The target is a ribosomal L7Ae/L30e/S12e/Gadd45 family protein from Tepidibacter, or possibly one domain of it.

Target sequence: MDLQSLRNEKKVIGTKQAIRALKENKAKVVFIAQDAEKHVTKHVEELSKQNNVDIIYVDFMEELGRSCNIQVGAAIVAVLK

Starting nanobody (VHH): QVQLQESGGGLVQAGGSLRLSCAASGTTISHLDLGWYRQAPGKERELVAGIDDDGDTNYADSVKSRFTISRDNAKNTVYLQMNSLKPEDTAVYYCAAAYDMGDGNVYWGQGTQVTVSS

Co-folded model of the target and the binder:
């Protein structure tokens, strides 16, 4: 799955929603922006690895937000099953 | 377009109360962290109160027990009840919303003036 596909996917935006989706086994893949602060993203990375959910890294929060058609950047997006 | 519109500011005597409202449009707030910030002349914008999508709240020490943040997801609105107002509470109050408040990707309102006279 690539960044261009993200616009049409069922998804949640943000760290808390991503963690919730991972804990409920609803996440298919997570996107993480590399310019986000590590304390924001570290728990999602750990939980994704524990649950065998693929992580796709994106260089910039602005790019990730734009791919979700929102007016702000996004640190994390979780695509739902 | 996401927009946040504050209302409820004004002039009030010390010891009085005001209730600020912030109506969101262009998105639903149910999965957003919400907050109220304030900025007095010559000072940096500071957090006053926050409420996350689970309803957990946090407050600046200077407003603890006097101010209450709440959210009404059905009305797409966040509130700040301000009691026992002091002249030092005088500021422009801004509504804020974010998917993650800690990463700087914040939707801001235009602000509403609160003036507390002695």
């Amino acid at each position: 799955m690539d960044l261009q596909s993200l616009r049409n996917e069922k998804k949640v935006i943000g760290t808390k929603q991503a963690i919730r989706a991972l804990k409920e086994n609803k996440a298919k893949v997570v996107f993480i922006a590399q310019d986000a602060e590590k304390h924001v993203t570290k728990h999602v990375e750990e939980l994704s690895k524990q649950n065998n959910v693929d992580i796709i890294y994106v260089d910039f929060m602005e790019e990730l937000g734009r791919s979700c058609n929102i007016q702000v950047g996004a640190a994390i997006v979780a695509v739902l099953k | 377009q996401v927009q946040l519109q504050e209302s409820g500011g004004g002039l009030v005597q010390a010891g009085g109360s005001l209730r600020l409202s912030c109506a969101a449009s262009g998105t639903t707030i149910s999965h957003l962290d919400l907050g109220w910030y304030r900025q007095a002349p010559g000072k940096e914008r500071e957090l006053v109160a926050g409420i996350d999508d689970d309803g957990d709240t946090n407050y600046a020490d200077s407003v603890k027990s006097r101010f209450t943040i709440s959210r009404d997801n059905a009305k797409n609105t966040v509130y700040l009840q301000m009691n026992s107002l002091k002249p030092e509470d005088t500021a422009v109050y801004y509504c804020a919303a974010a998917y993650d408040m800690g990463d700087g990707n914040v939707y801001w309102g235009q602000g509403t003036q609160v003036t507390v006279s002695s």

The site combined the target's helical Thr15, Lys16, Gln17, Arg20, Val40 and Met61, the strand residue Ile13, and loop residues including Gly14, Glu37, Ile70 to Gly73, and Ala75. The nanobody initially met Lys16, Gln17 and Arg20 with CDR1 and CDR2, while CDR3 lay across Ile13 to Thr15 and the loop beginning at Ile70. Numbering is sequential along each chain, not by an antibody scheme.

All structures and binding outcomes here were computed, and none was measured in an assay. Each round mutated the current lead, at first the starting nanobody.

## Round 1

With Asp53→Ile in CDR2 and Tyr99→Asp, Asp100→Lys and Val106→Ile in CDR3, the target was predicted to be engaged far worse than by the current lead. No reliable complex emerged. Asp53 had formed a salt bridge with target Arg20, Tyr99 had covered target Ile13, Ile70 and Val72, and Asp100 had hydrogen-bonded to target Thr15. Removing the salt bridge, putting charge on a hydrophobic patch or reversing the charge at 100 could each have been costly.

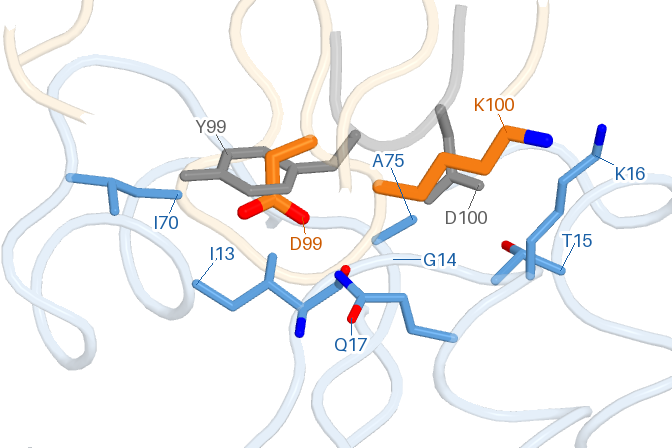
Asp100→Lys and Tyr99→Asp laid onto the earlier pose near target Ile13, Thr15 and Ile70, with old side chains gray, new ones orange and target residues blue. The close-ups each come from a single predicted structure, whose polar contacts are dashed; the description keeps to bonds found in a majority of the models.

## Round 2

The predicted outcome for Asp103→Ser and Val106→Ile, both in CDR3, was a wash, and the lead was kept. Asp103 had rested against target Ala75, whereas serine only grazed Val40, Met61 and Ala75. Either side chain at 106 just brushed target Val72. Neither original residue appeared essential.

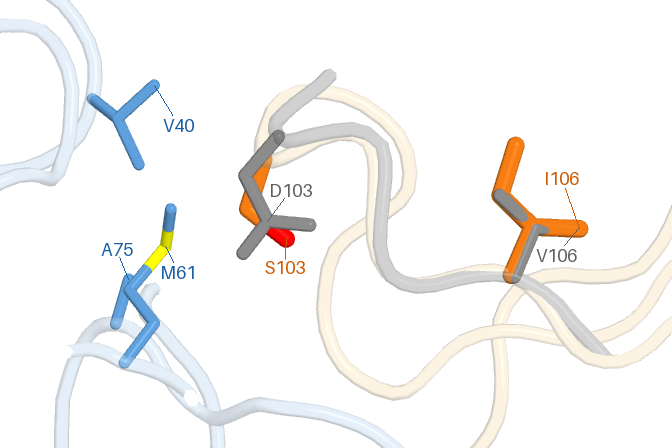
Asp103→Ser and Val106→Ile with target Val40, Met61 and Ala75.

## Round 3

The variant with Asp54→Glu in CDR2 and Asp100→Ile in CDR3 was expected to bind far less tightly than the current lead. It could not be placed with confidence. Glutamate kept the charge that had paired with target Arg20, but an isoleucine side chain could not reproduce Asp100's hydrogen bonds to target Thr15, making it the likelier, though unproven, cause.

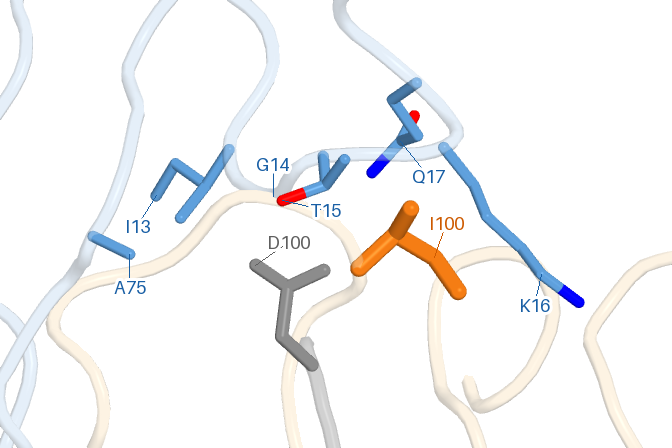
Asp100→Ile laid onto the earlier pose beside target Gly14, Thr15 and Lys16.

## Round 4

For Asp54→Ile in CDR2 and Asp103→Glu in CDR3, predicted binding moved upward, and the variant became the current lead. Ile54 gave up the salt bridge and only skimmed target Arg20. The longer Glu103 hydrogen-bonded to target Thr15 and the backbones of Thr15 and Ala75, and lay against Val40. Binder Asp100 traded its bonds to Thr15 for one to the target's Lys16 backbone, and binder His31 gained a backbone bond to target Gln17. Glutamate's reach may have helped, but neither mutation was tried alone.

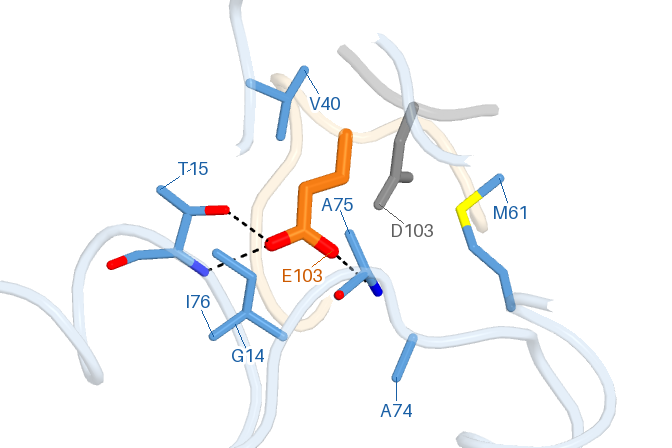
Asp103→Glu among target Thr15, Val40 and Ala75.

## Round 5

With Val106→Ala in CDR3, the target was engaged better in the prediction than by the current lead, so the mutation was carried forward. Alanine, like valine, made only glancing contact with target Val72, while binder Asp100 gained contact with target Gly14. The smaller residue may have let the loop settle, but the contacts explained little.

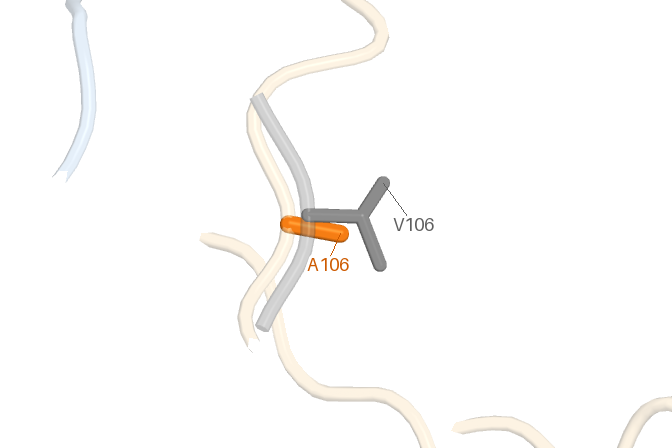
Val106→Ala, with no target residue near enough to be drawn.

## Round 6

The computed outcome for His31→Ala in CDR1 and Tyr107→Leu in CDR3 was a large loss. No dependable pose was found. His31 had bonded to target Gln17 through its backbone, which alanine could in principle also do. Tyr107 had lain against target Gln71 and Val72 and hydrogen-bonded to the Gln71 backbone. Leucine lacks both ring and hydroxyl, so it was the stronger suspect.

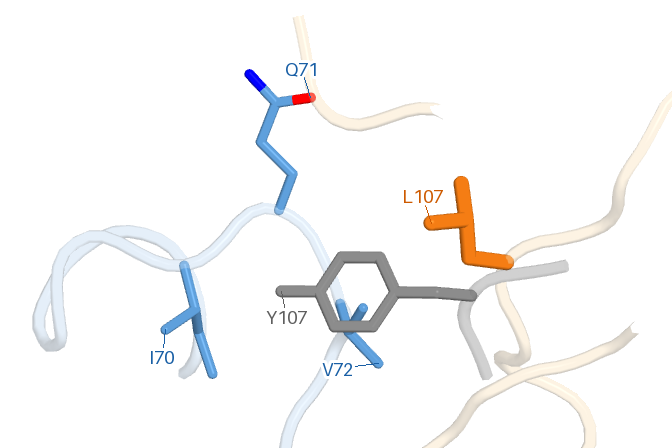
Tyr107→Leu beside target Ile70, Gln71 and Val72.

## Round 7

The variant carrying Asp33→Ser in CDR1 and Asp100→Asn in CDR3 was predicted to bind much less tightly than the current lead. Its placement was uncertain. Asp33 had formed a salt bridge with target Lys16, and Asp100 had bonded to that residue's backbone. Both replacements stayed polar, suggesting that negative charge mattered at one position or both.

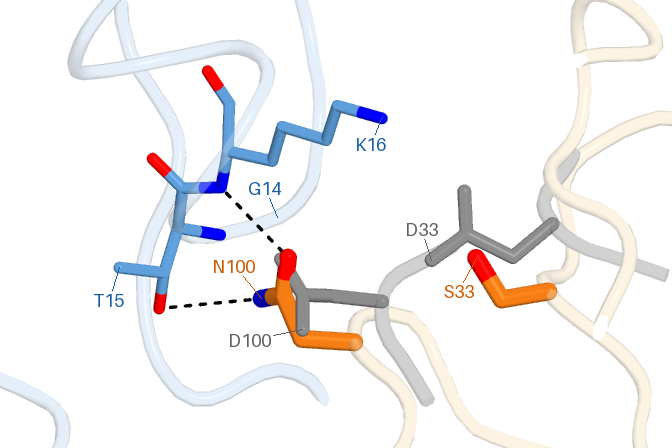
Asp100→Asn and Asp33→Ser near target Gly14, Thr15 and Lys16.

## Round 8

For Ile54→Asp in CDR2 with Gly102→Lys, Glu103→Asp and Asn105→Ala in CDR3, modelled binding moved sharply downward. There was no trustworthy complex to inspect. The mutations shortened the acid that had reached target Thr15, removed the amide bonded to the target's Gly73 backbone, and put a long cation where glycine had grazed target Val40. Their effects could not be separated.

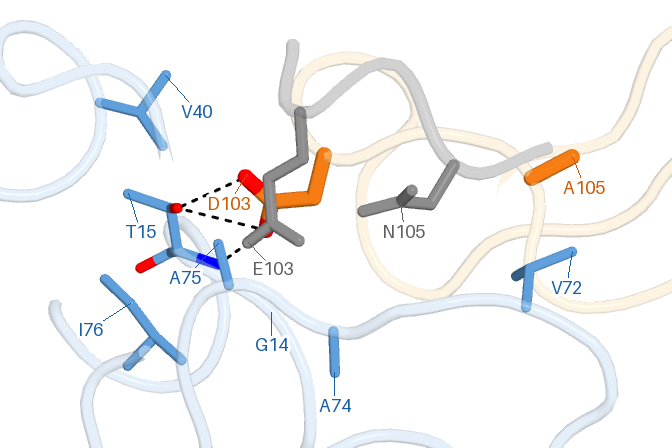
Glu103→Asp and Asn105→Ala near target Thr15, Val40, Val72 and Ala75.

## Round 9

With Asn105→Trp and Tyr107→Gln in CDR3, predicted engagement was far worse than for the current lead. No convincing pose formed. Both original residues had touched target Val72 and bonded to the surrounding backbone, Asn105 at Gly73 and Tyr107 at Gln71. Tryptophan may have been too bulky, and glutamine offered no aromatic face.

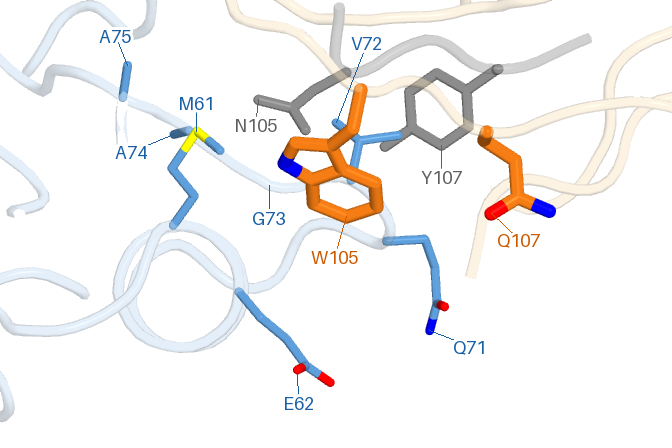
Asn105→Trp and Tyr107→Gln along target Met61, Gln71, Val72 and Gly73.

## Round 10

The predicted outcome for Asp33→Leu in CDR1 and Asp52→Glu in CDR2 was a heavy loss. Leu33 still lay against target Lys16, but the salt bridge passed to Glu52, whose predecessor had hardly reached the lysine. Binder Glu103 lost its hydrogen bonds to target Thr15, and binder Asp100 switched from the Lys16 backbone to Thr15. A salt bridge to Lys16 was evidently not sufficient by itself.

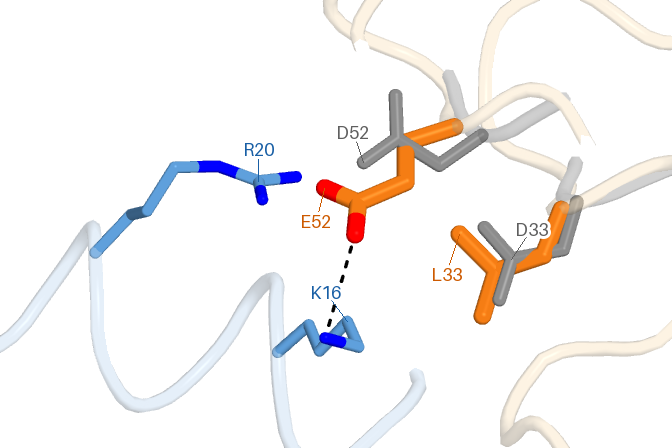
Asp52→Glu and Asp33→Leu near target Lys16 and Arg20.

## Round 11

Taken alone, Asn105→Thr in CDR3 was expected to bind far less tightly than the current lead. Threonine sat against target Met61 and Gly73 but lost asparagine's contact with Val72 and its bond to the Gly73 backbone, which bonded to binder Gly104 instead. Binder Asp100 and Glu103 rearranged as in round 10. Losing position 105's own hydrogen bond may have unsettled the loop.

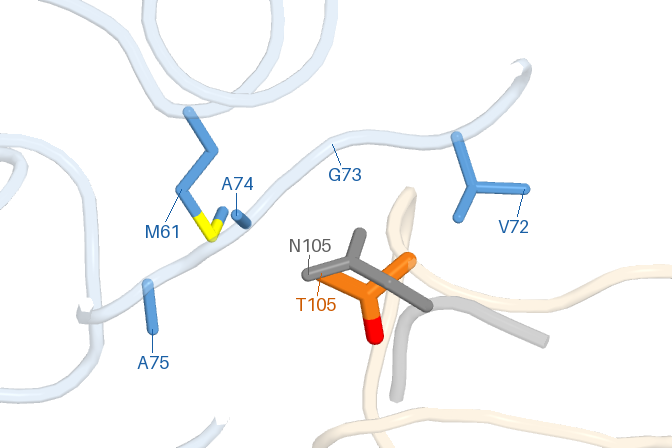
Asn105→Thr near target Met61, Val72 and Gly73.

## Round 12

For His31→Asn and Asp33→Glu in CDR1 with Met101→Leu and Asn105→Thr in CDR3, predicted binding moved upward, and all four were carried forward. This time Thr105 did bond to the target's Gly73 backbone. Asn31 kept the backbone bond to target Gln17, Glu33 lost the salt bridge to target Lys16, and position 101 still had no lasting contact. Binder Asp52 and Asp53 gained contact with Lys16 and Gln17, respectively.

Binder Asp100 again replaced Glu103 in bonding to target Thr15, so that exchange alone could not explain the two preceding losses. Threonine's effect depended on the accompanying mutations, none of which could be credited individually.

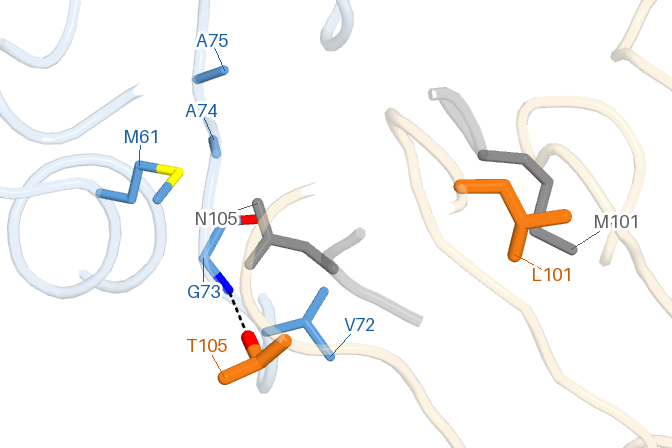
Asn105→Thr and Met101→Leu with target Met61, Val72 and Gly73.

## Round 13

With Gly104→Ile and Thr105→Ser in CDR3, the target was predicted to be engaged worse than by the current lead. Serine kept the bond to the target's Gly73 backbone and nestled against that residue, while isoleucine, like glycine, only brushed target Met61. The contacts did not explain the loss, though replacing a flexible glycine may have strained the loop.

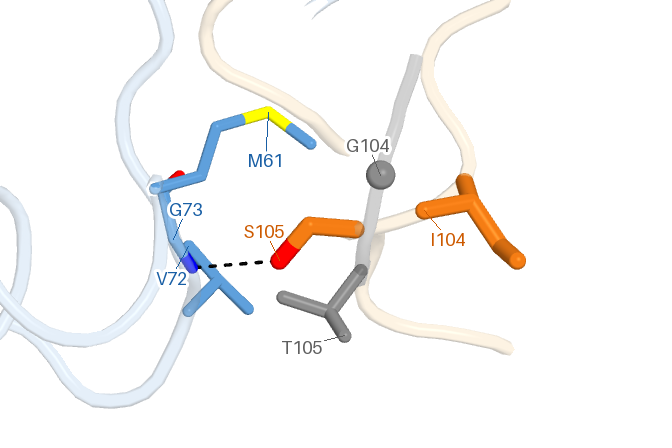
Thr105→Ser and Gly104→Ile beside target Met61, Val72 and Gly73.

## Round 14

The modelled outcome for Asp100→Tyr in CDR3 was a large loss. The ring lay against target Thr15, Lys16 and Val40, but aspartate's hydrogen bonds to Thr15 and its backbone disappeared. Binder Glu103 shifted its contact from target Glu37 to Ala75. This single mutation suggested that bulk could not replace a small carboxylate here, consistent with the lysine, isoleucine and asparagine variants.

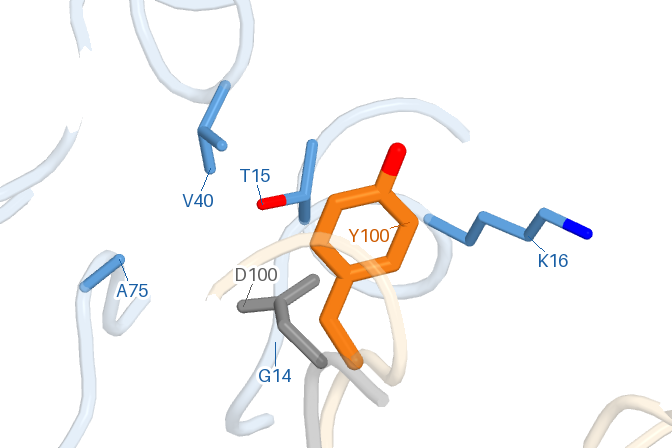
Asp100→Tyr against target Thr15, Lys16 and Val40.

## Round 15

The variant combining Leu32→His in CDR1, Ile54→Asp and Asp56→Ser in CDR2, and Thr105→Leu in CDR3 was predicted to bind far less tightly than the current lead. Positions 32 and 56 had no sustained target contact before or after. Ile54 had leaned on target Arg20, which aspartate only grazed. Leu105 touched target Met61 and Gly73 without the hydrogen bond, echoing round 11. Binder Glu33 gained a salt bridge to target Lys16 as Asp52 lost its close fit there, and this did not rescue the variant.

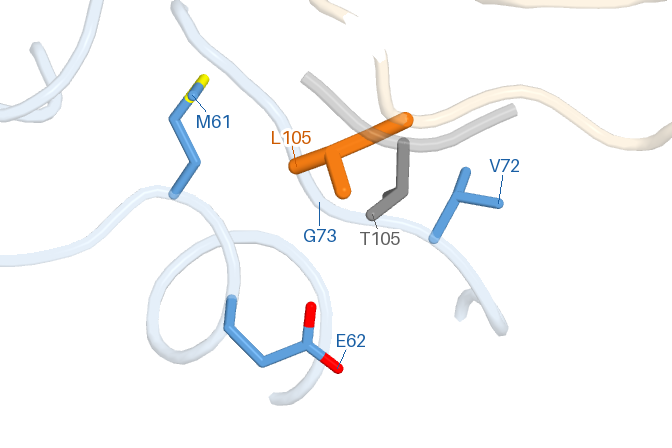
Thr105→Leu near target Met61, Val72 and Gly73.

## Round 16

For Asp52→Asn and Asp53→Ser in CDR2 with Glu103→Ile and Thr105→Arg in CDR3, computed binding fell steeply. No credible pose remained. The aspartates had formed salt bridges with target Lys16 and Arg20, and Thr105 had bonded to target Gly73. Ile103 removed a like charge near target Glu37, but any benefit was presumably outweighed.

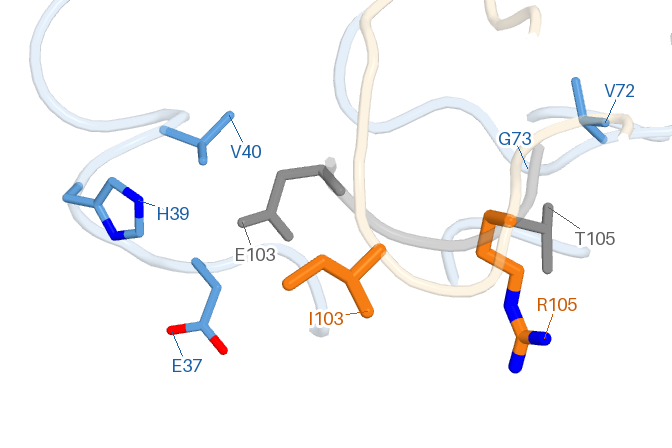
Glu103→Ile and Thr105→Arg laid onto the earlier pose near target Glu37, Val40 and Gly73.

## Round 17

With Asp53→Glu in CDR2, predicted engagement was worse than for the current lead. Glutamate kept both the contact with target Gln17 and the salt bridge to target Arg20, so the contacts showed no cause. The longer, more flexible side chain may have cost more to hold in place.

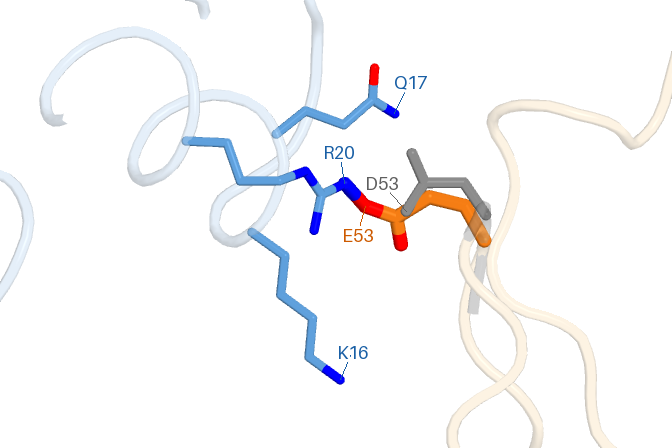
Asp53→Glu facing target Lys16, Gln17 and Arg20.

## Round 18

The predicted outcome for Tyr107→Asn in CDR3 was a large loss. Asparagine only skimmed target Val72, giving up tyrosine's packing and its bond to the target's Gln71 backbone. Binder Thr105 also lost its bond to target Gly73. With the leucine and glutamine variants, this suggested that tyrosine braced this end of CDR3.

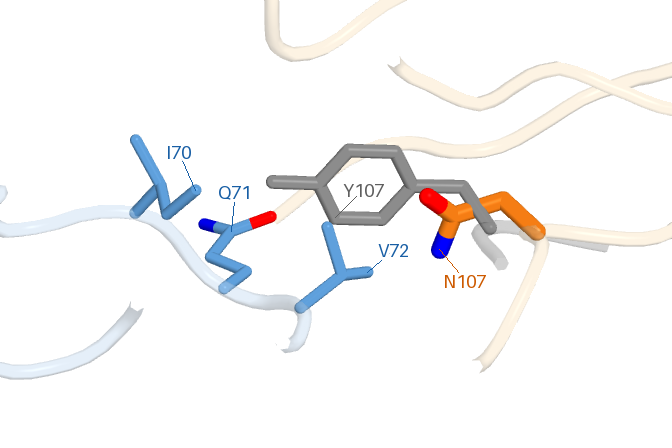
Tyr107→Asn beside target Ile70, Gln71 and Val72.

## The final design

The best design came from round 12. It had a confidently modelled interface and was predicted to bind far better than the start, carrying His31→Asn, Asp33→Glu, Asp54→Ile, Met101→Leu, Asp103→Glu, Asn105→Thr and Val106→Ala.

Final sequence: QVQLQESGGGLVQAGGSLRLSCAASGTTISNLELGWYRQAPGKERELVAGIDDIGDTNYADSVKSRFTISRDNAKNTVYLQMNSLKPEDTAVYYCAAAYDLGEGTAYWGQGTQVTVSS

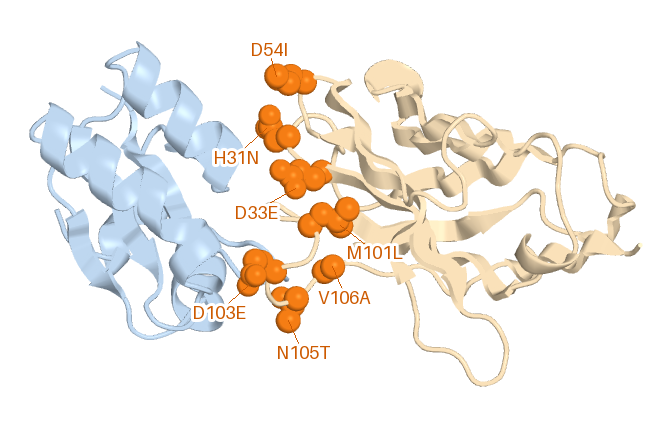
The final complex, with the target pale blue, the binder pale orange and side chains that differ from the start as orange spheres.

The predictions favored a binder with Asp100 hydrogen-bonded at target Thr15 and Tyr107 against target Gln71 and Val72. Replacing either alone was very costly. Tyr99 covered target Ile13, Ile70 and Val72, though it was never tested alone. Binder position 105 was best served by a small polar side chain bonded to the target's Gly73 backbone, with threonine succeeding only in combination.

Target Lys16 and Arg20 were best met by acids at binder positions 52 and 53, with aspartate preferred over glutamate at 53. Position 54 tolerated isoleucine, and alanine beat valine at 106. Glu103 stayed in the best design despite lying near target Glu37.

The predictions argued against stripping the acids facing Lys16 and Arg20, adding bulk or positive charge at 100 or 105, and shrinking Tyr107. They also favored retaining Gly102 and Gly104, though these were only changed alongside other residues.